Q: The target is a serine/threonine protein kinase from an Acidiferrobacteraceae bacterium, possibly just one domain of it: MAKDKLNKIERFTGLFDLPGEGFVAQIRNGVDTRLYDRQGLQHLIVKRKKTGEDFEALDNALAQINILVEVGRAVNI

The starting design is a 72-residue minibinder: SEENFYRAIRLLRRLARRHGISERTLRKIIRILSGSERFRNLDERDMIQAIRAIISLVERRERRRRRREEED

Structure prediction before any mutation:
């Protein structure tokens, strides 16, 4: 299904550091809420690029996770 | 936008100092953010969200490091 005609677009609505799971992004699309880790975001973005579907929220979430990983590495010496 | 980036960095500096994050650590964070085109292209809300998450993460890890050093 294309975009929700109720003007609901995927939104990056939360970022969590889960024990044993690492960083997880919350993506909301209307009433549906899904959680993705870094690898899941990468995979889904690749699929969205091939199909031409929107991936802006996924990109933003992945960028933030990558930034937090790099910051954590820099201060965890 | 570049204006949003400068405002975000100003916020980062304010929060880092308020939360006792070292200047060395702050400089590292600024270098990482300055070199991240993806961060610089975030809208203001997402930049602020990222800044707050960074401060929380760094404050926790700085406390752990200091505690280990003081227990010796």

Where do they meet?

A: The structures and binding outcomes described here are computed, not measured. The binder lies against a target helix that runs from polar Asp59, Asn60 and Gln64 to hydrophobic Ile67, Leu68, Val71 and Val75. It also reaches the target's strand residues Asp17 and Phe23. Each variant is compared with the reference, the best design so far.

Q: What does Arg61Lys do? This arginine, in binder helix 4, packs against target Gly72 and hydrogen-bonds to its backbone.

A: Predicted binding is weaker, and the binder has no reliable placement. Lysine keeps the charge, but may lack the reach and flat guanidinium group that suit this spot.

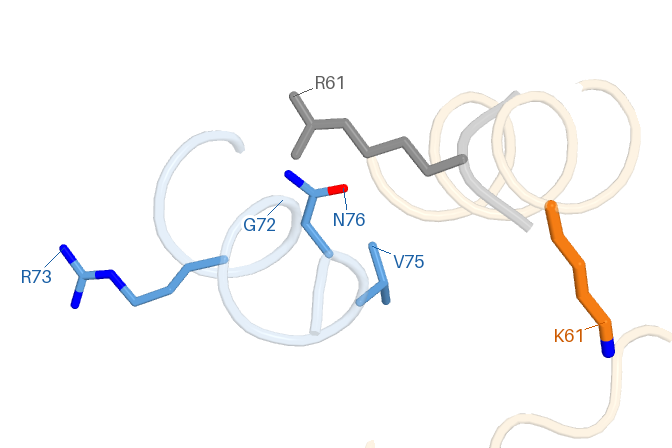
Arg61Lys laid onto the earlier pose near target Gly72 and Val75, with the old side chain gray, the new one orange and target residues blue. These views use one predicted model apiece and draw its polar contacts as dashes; some don't hold up in repeat predictions, and the text doesn't count them.

Q: And Ser36Ile, at a binder loop residue that grazes target Ile67?

A: It is computed to be unfavorable, leaving the pose uncertain. A bulky, branched side chain may fit this loop poorly.

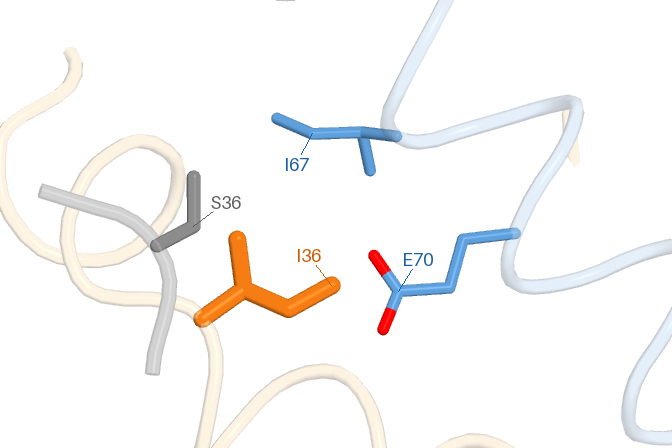
Ser36Ile near target Ile67 and Glu70.

Q: What about Lys28Phe/Leu57Phe? In binder helix 2, Lys28 brushes target Ala74; in helix 4, Leu57 rests on target Phe23.

A: The modelled interaction gets weaker, with no dependable arrangement. Either rigid ring could crowd the interface, but their effects cannot be separated.

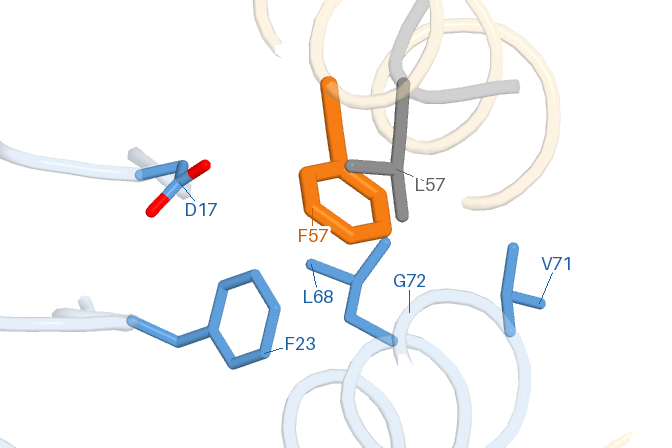
Leu57Phe near target Phe23, Leu68 and Val71.

Q: Suppose the same leucine against Phe23 changes alone, as Leu57Arg?

A: That is predicted to destabilize the complex, and no clear pose emerges. Arginine probably brings too much length and charge into a largely hydrophobic patch.

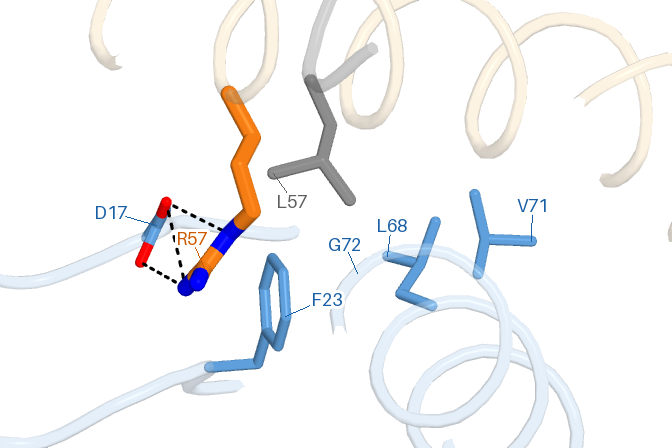
Leu57Arg near target Asp17, Phe23 and Leu68.

Q: Binder Arg60, in helix 4, forms a salt bridge with target Asp17. How does Arg60Lys fare?

A: Predicted binding weakens and the docking is unresolved. Charge alone seems insufficient; arginine can engage both carboxylate oxygens, a geometry lysine may not match.

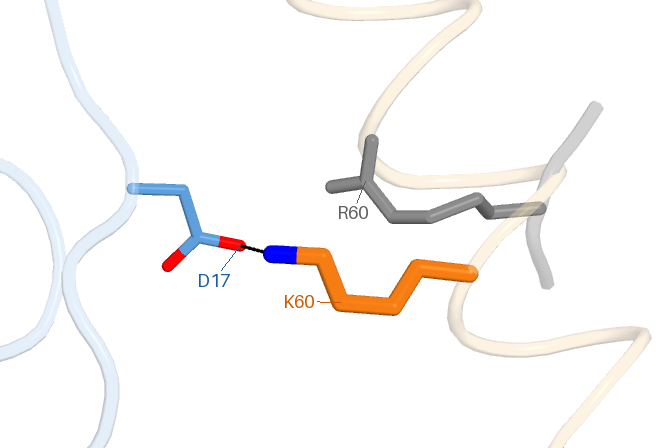
Arg60Lys near target Asp17.

Q: What of Phe39Tyr, where the ring in binder helix 3 lies against target Ile67?

A: It is predicted to be damaging, with the binder's position in doubt. The added hydroxyl may be buried without a hydrogen-bond partner.

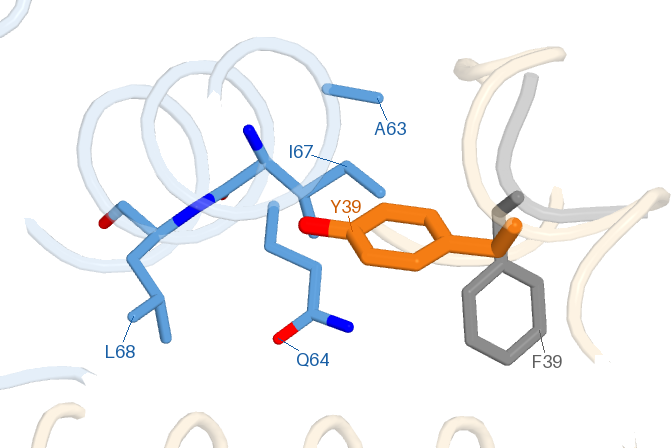
Phe39Tyr laid onto the earlier pose near target Gln64, Ile67 and Leu68.

Q: Binder Arg65, in helix 4, has no lasting contact with the target. What happens with Arg65Gln?

A: The modelled interaction is weaker, and no pose is trustworthy. The contacts do not explain why.

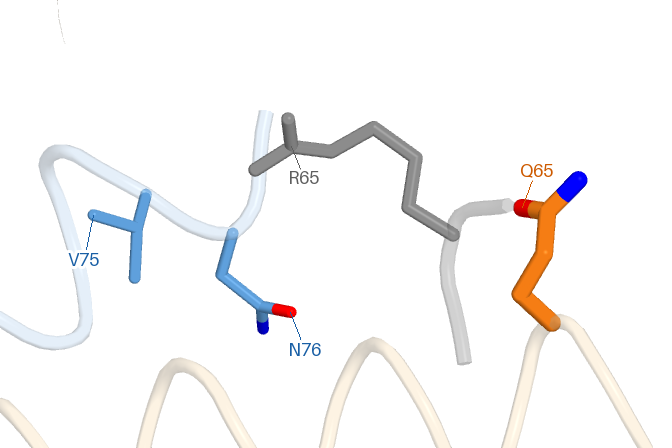
Arg65Gln laid onto the earlier pose near target Val75 and Asn76.

Q: And Ala50Tyr/Ala53Met? These alanines in binder helix 4 touch target Gln64 and Leu68, respectively.

A: The pair is computed to be unfavorable and yields no settled complex. Two much larger side chains may hold the helices apart, though either could be responsible.

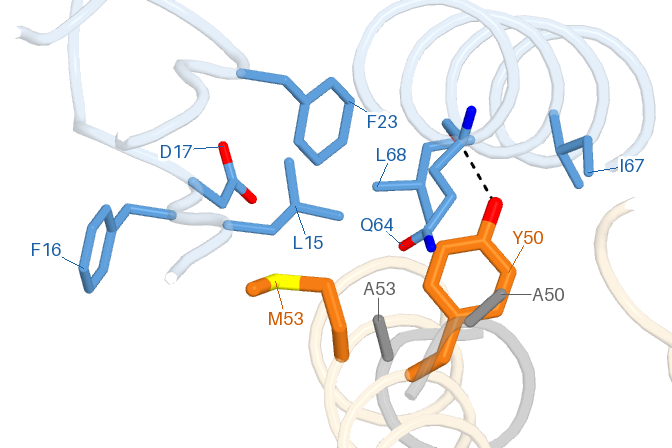
Ala50Tyr/Ala53Met near target Phe23, Gln64 and Leu68.

Q: How about Ile32Val/Ala53Gly? Ile32, in binder helix 2, sits on target Glu70 and Val71, and Ala53 on Leu68.

A: Predicted binding is stronger, so this becomes the reference. Val32 keeps both contacts, while Gly53 only skims Leu68. Binder Arg38 gains packing on target Asn66 and Ile67. At target Gln64, binder Gln49 comes into contact, while Asp46 loses its backbone hydrogen bond and Ala50 its packing. Less bulk may let the helices settle differently, but neither change can be credited alone.

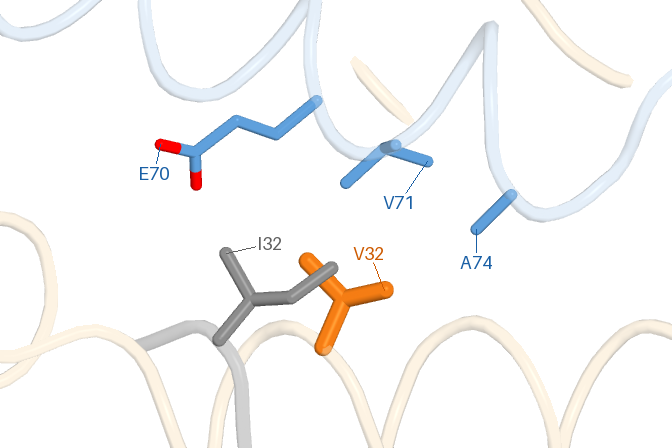
Ile32Val near target Glu70, Val71 and Ala74.

Q: Binder Arg61 still hydrogen-bonds to target Gly72 and now lies against both Gly72 and Ile77. What does Arg61Val do?

A: Predicted binding is much weaker, without a credible pose. Valine is probably too short to cover these residues, and its side chain cannot form hydrogen bonds.

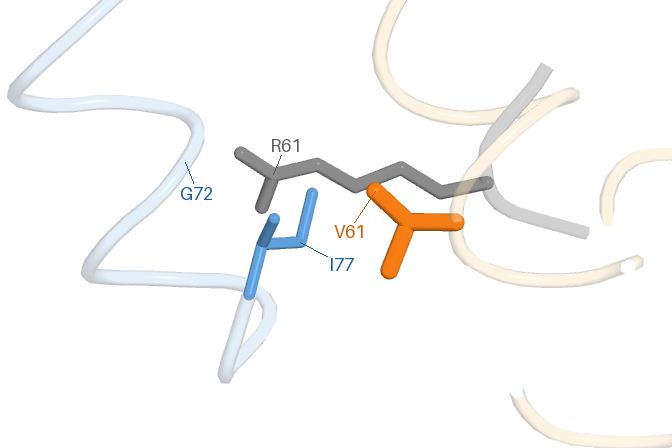
Arg61Val near target Gly72 and Ile77.

Q: And Thr25Met, where binder helix 2 meets target Val75?

A: It is predicted to be very damaging, and the placement becomes unreliable. The contacts offer no clear reason, but extra hydrophobic surface is apparently not enough here.

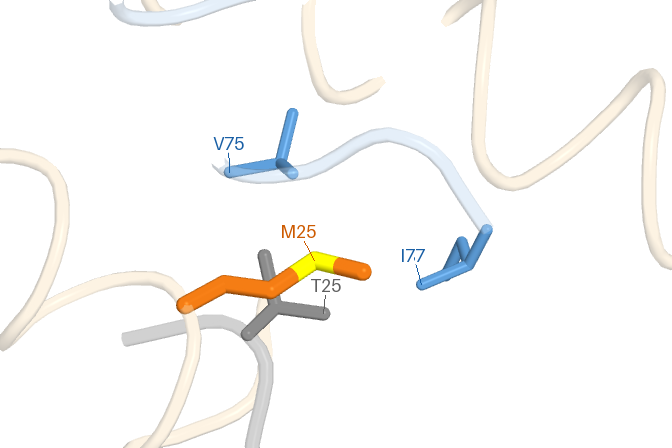
Thr25Met near target Val75 and Ile77.

Q: Binder Ala50 now only grazes target Gln64 and Leu68. What follows from Ala50Val?

A: The modelled interaction gets much stronger, and the change is carried forward. Val50 packs against Gln64, as do binder Leu42 and Asp46, although Gln49 loses that contact. Asp46 also gains a hydrogen bond to target Asn60. Two added methyl groups probably fill a small gap without forcing the helices apart.

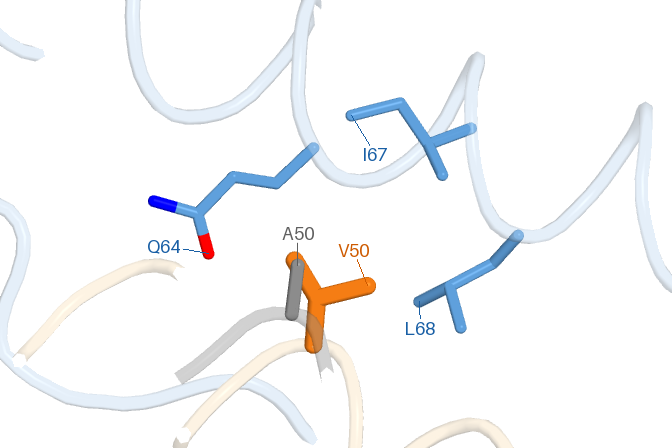
Ala50Val near target Gln64, Ile67 and Leu68.

Q: What about Leu15Lys, in binder helix 1, with no consistent target contact?

A: It is predicted to be tolerated, with essentially no difference, and the reference stays as it is. Lysine also makes no regular contact, which likely explains the indifference.

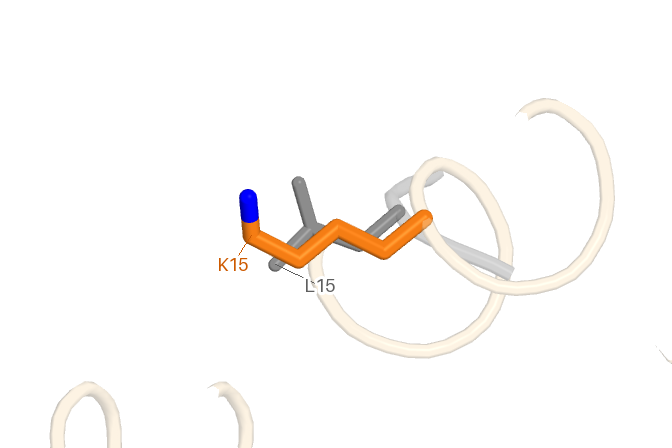
Leu15Lys, with no target residue close enough to draw.

Q: And Thr25Ala/Val50Asp, at the binder residues touching target Val75 and Gln64, respectively?

A: Together they are predicted to destabilize the complex greatly, leaving no convincing pose. Burying aspartate near target Ile67 and Leu68 could be costly, but the shortening at position 25 may also contribute.

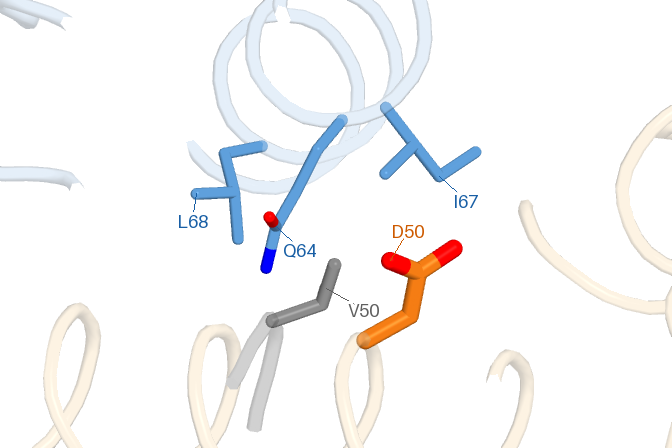
Val50Asp near target Gln64, Ile67 and Leu68.

Q: How does Leu33Lys/Arg38Pro fare? Leu33, in binder helix 2, lightly touches target Ile67 and Val71; Arg38, in helix 3, lies on Ala63 and Ile67.

A: It is computed to be highly unfavorable, and the docking is uncertain. Lysine puts charge beside hydrophobic residues, while proline removes a long contacting side chain and may distort the helix. Either could account for it.

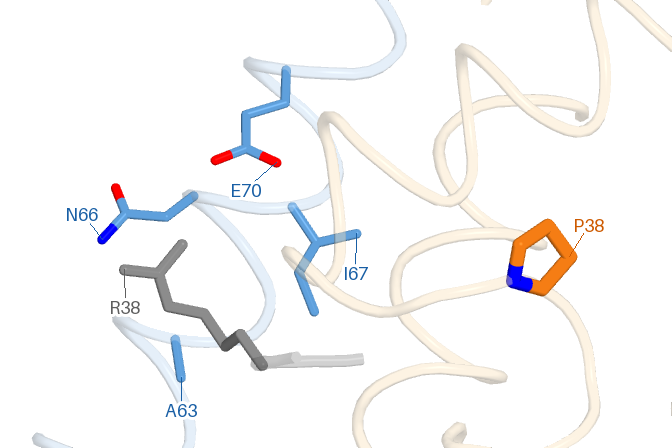
Arg38Pro laid onto the earlier pose near target Ala63, Asn66 and Ile67.

Q: What does Thr25Glu do at the binder's contact with target Val75?

A: It is predicted to be advantageous and joins the reference. Glu25 still touches Val75. Binder Arg38 gains a salt bridge with target Asp59, and binder Val50 and Leu57 gain packing on Leu68. Binder Ile54 leaves Leu68, and the hydrogen bonds from Asp46 to target Gln64 and from Arg61 to Gly72 disappear.

Glutamate may rest its methylenes on Val75 with its charge in solvent, an edge position that could suit it better than methionine. Since the gains are elsewhere, the effect may be indirect.

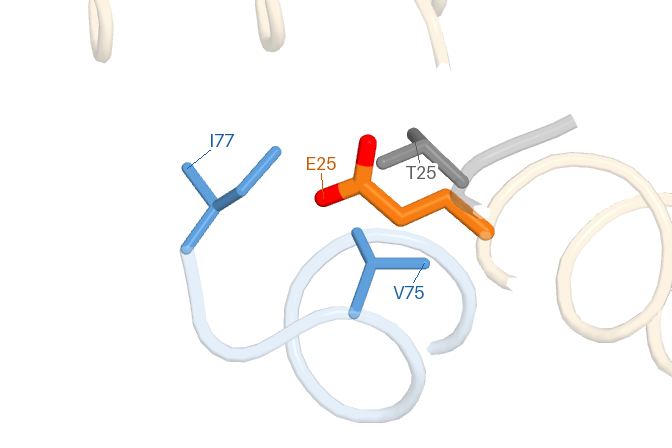
Thr25Glu near target Val75 and Ile77.

Q: Binder Leu57 now contacts target Phe23, Leu68 and Ile77. What about Leu57Tyr?

A: Predicted binding is far weaker. Tyrosine keeps Phe23 and Ile77 and reaches Asp17 and Gly72, but gives up Leu68. Binder Val50 also loses Leu68, and binder Leu42 and Asp46 lose their packing on Gln64. The larger ring probably props helix 4 away from the target, so its new contacts come at the expense of central ones.

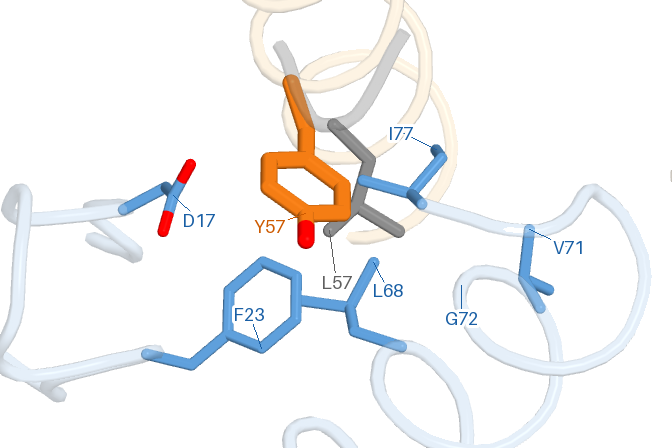
Leu57Tyr near target Asp17, Phe23, Leu68 and Ile77.

Q: And Ile54Trp, where binder helix 4 presses on target Val71?

A: The modelled interaction gets weaker. Tryptophan retains Val71 but adds no partner, and binder Leu57 loses target Leu68. The indole's bulk may disturb the neighboring packing.

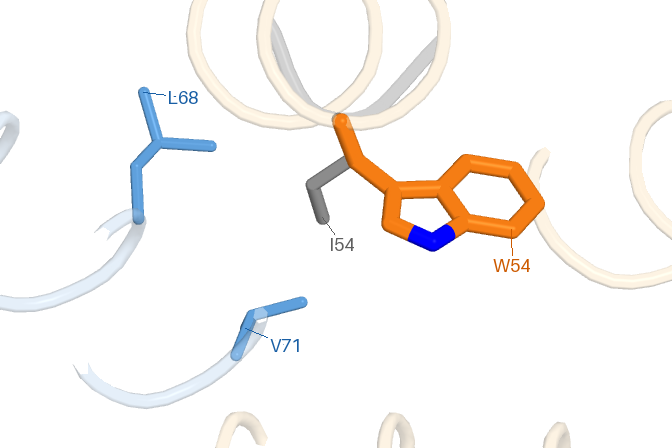
Ile54Trp near target Leu68 and Val71.

Q: Which design is best overall?

A: The one carrying Thr25Glu/Ile32Val/Ala50Val/Ala53Gly. Its predicted binding is much stronger than the starting design's, and its interface is modelled with confidence.

Its sequence is: SEENFYRAIRLLRRLARRHGISERELRKIIRVLSGSERFRNLDERDMIQVIRGIISLVERRERRRRRREEED

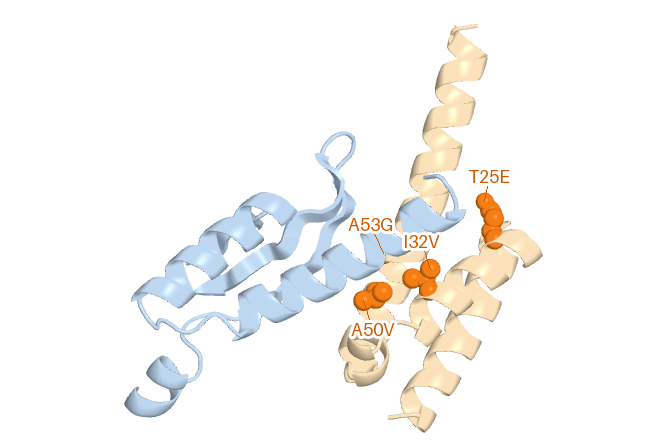
The whole final complex, with the target pale blue, the binder pale orange and side chains that differ from the start as orange spheres.

Q: What does this target want from a binder?

A: The predictions favor closely fitting, modest hydrophobic side chains along the target helix. Binder Val50 covers target Gln64 and Leu68, while binder Ile29, Val32 and Ile54 surround Val71. Binder Phe39 meets Ile67, and Leu57 spans Phe23, Leu68 and Ile77. Glycine at binder position 53 is favored together with Val32.

Around that center, they favor polar side chains. Binder Arg38 and Arg60 form salt bridges with target Asp59 and Asp17, and binder Asp46, Gln49 and Ser56 hydrogen-bond to target Asn60, Gln64 and Asp17, respectively. Binder Glu25 lies on Val75, and Arg61 on Ile77.

They disfavor larger aromatics at binder positions 39, 54 and 57, arginine at 57, isoleucine at 36 and methionine at 25. Replacing Arg60, Arg61 or Arg65 also weakens predicted binding in the variants tried, even where lysine preserves the charge. Tyrosine or aspartate at 50, lysine at 33 and proline at 38 are suspect too, though each appears only alongside another change.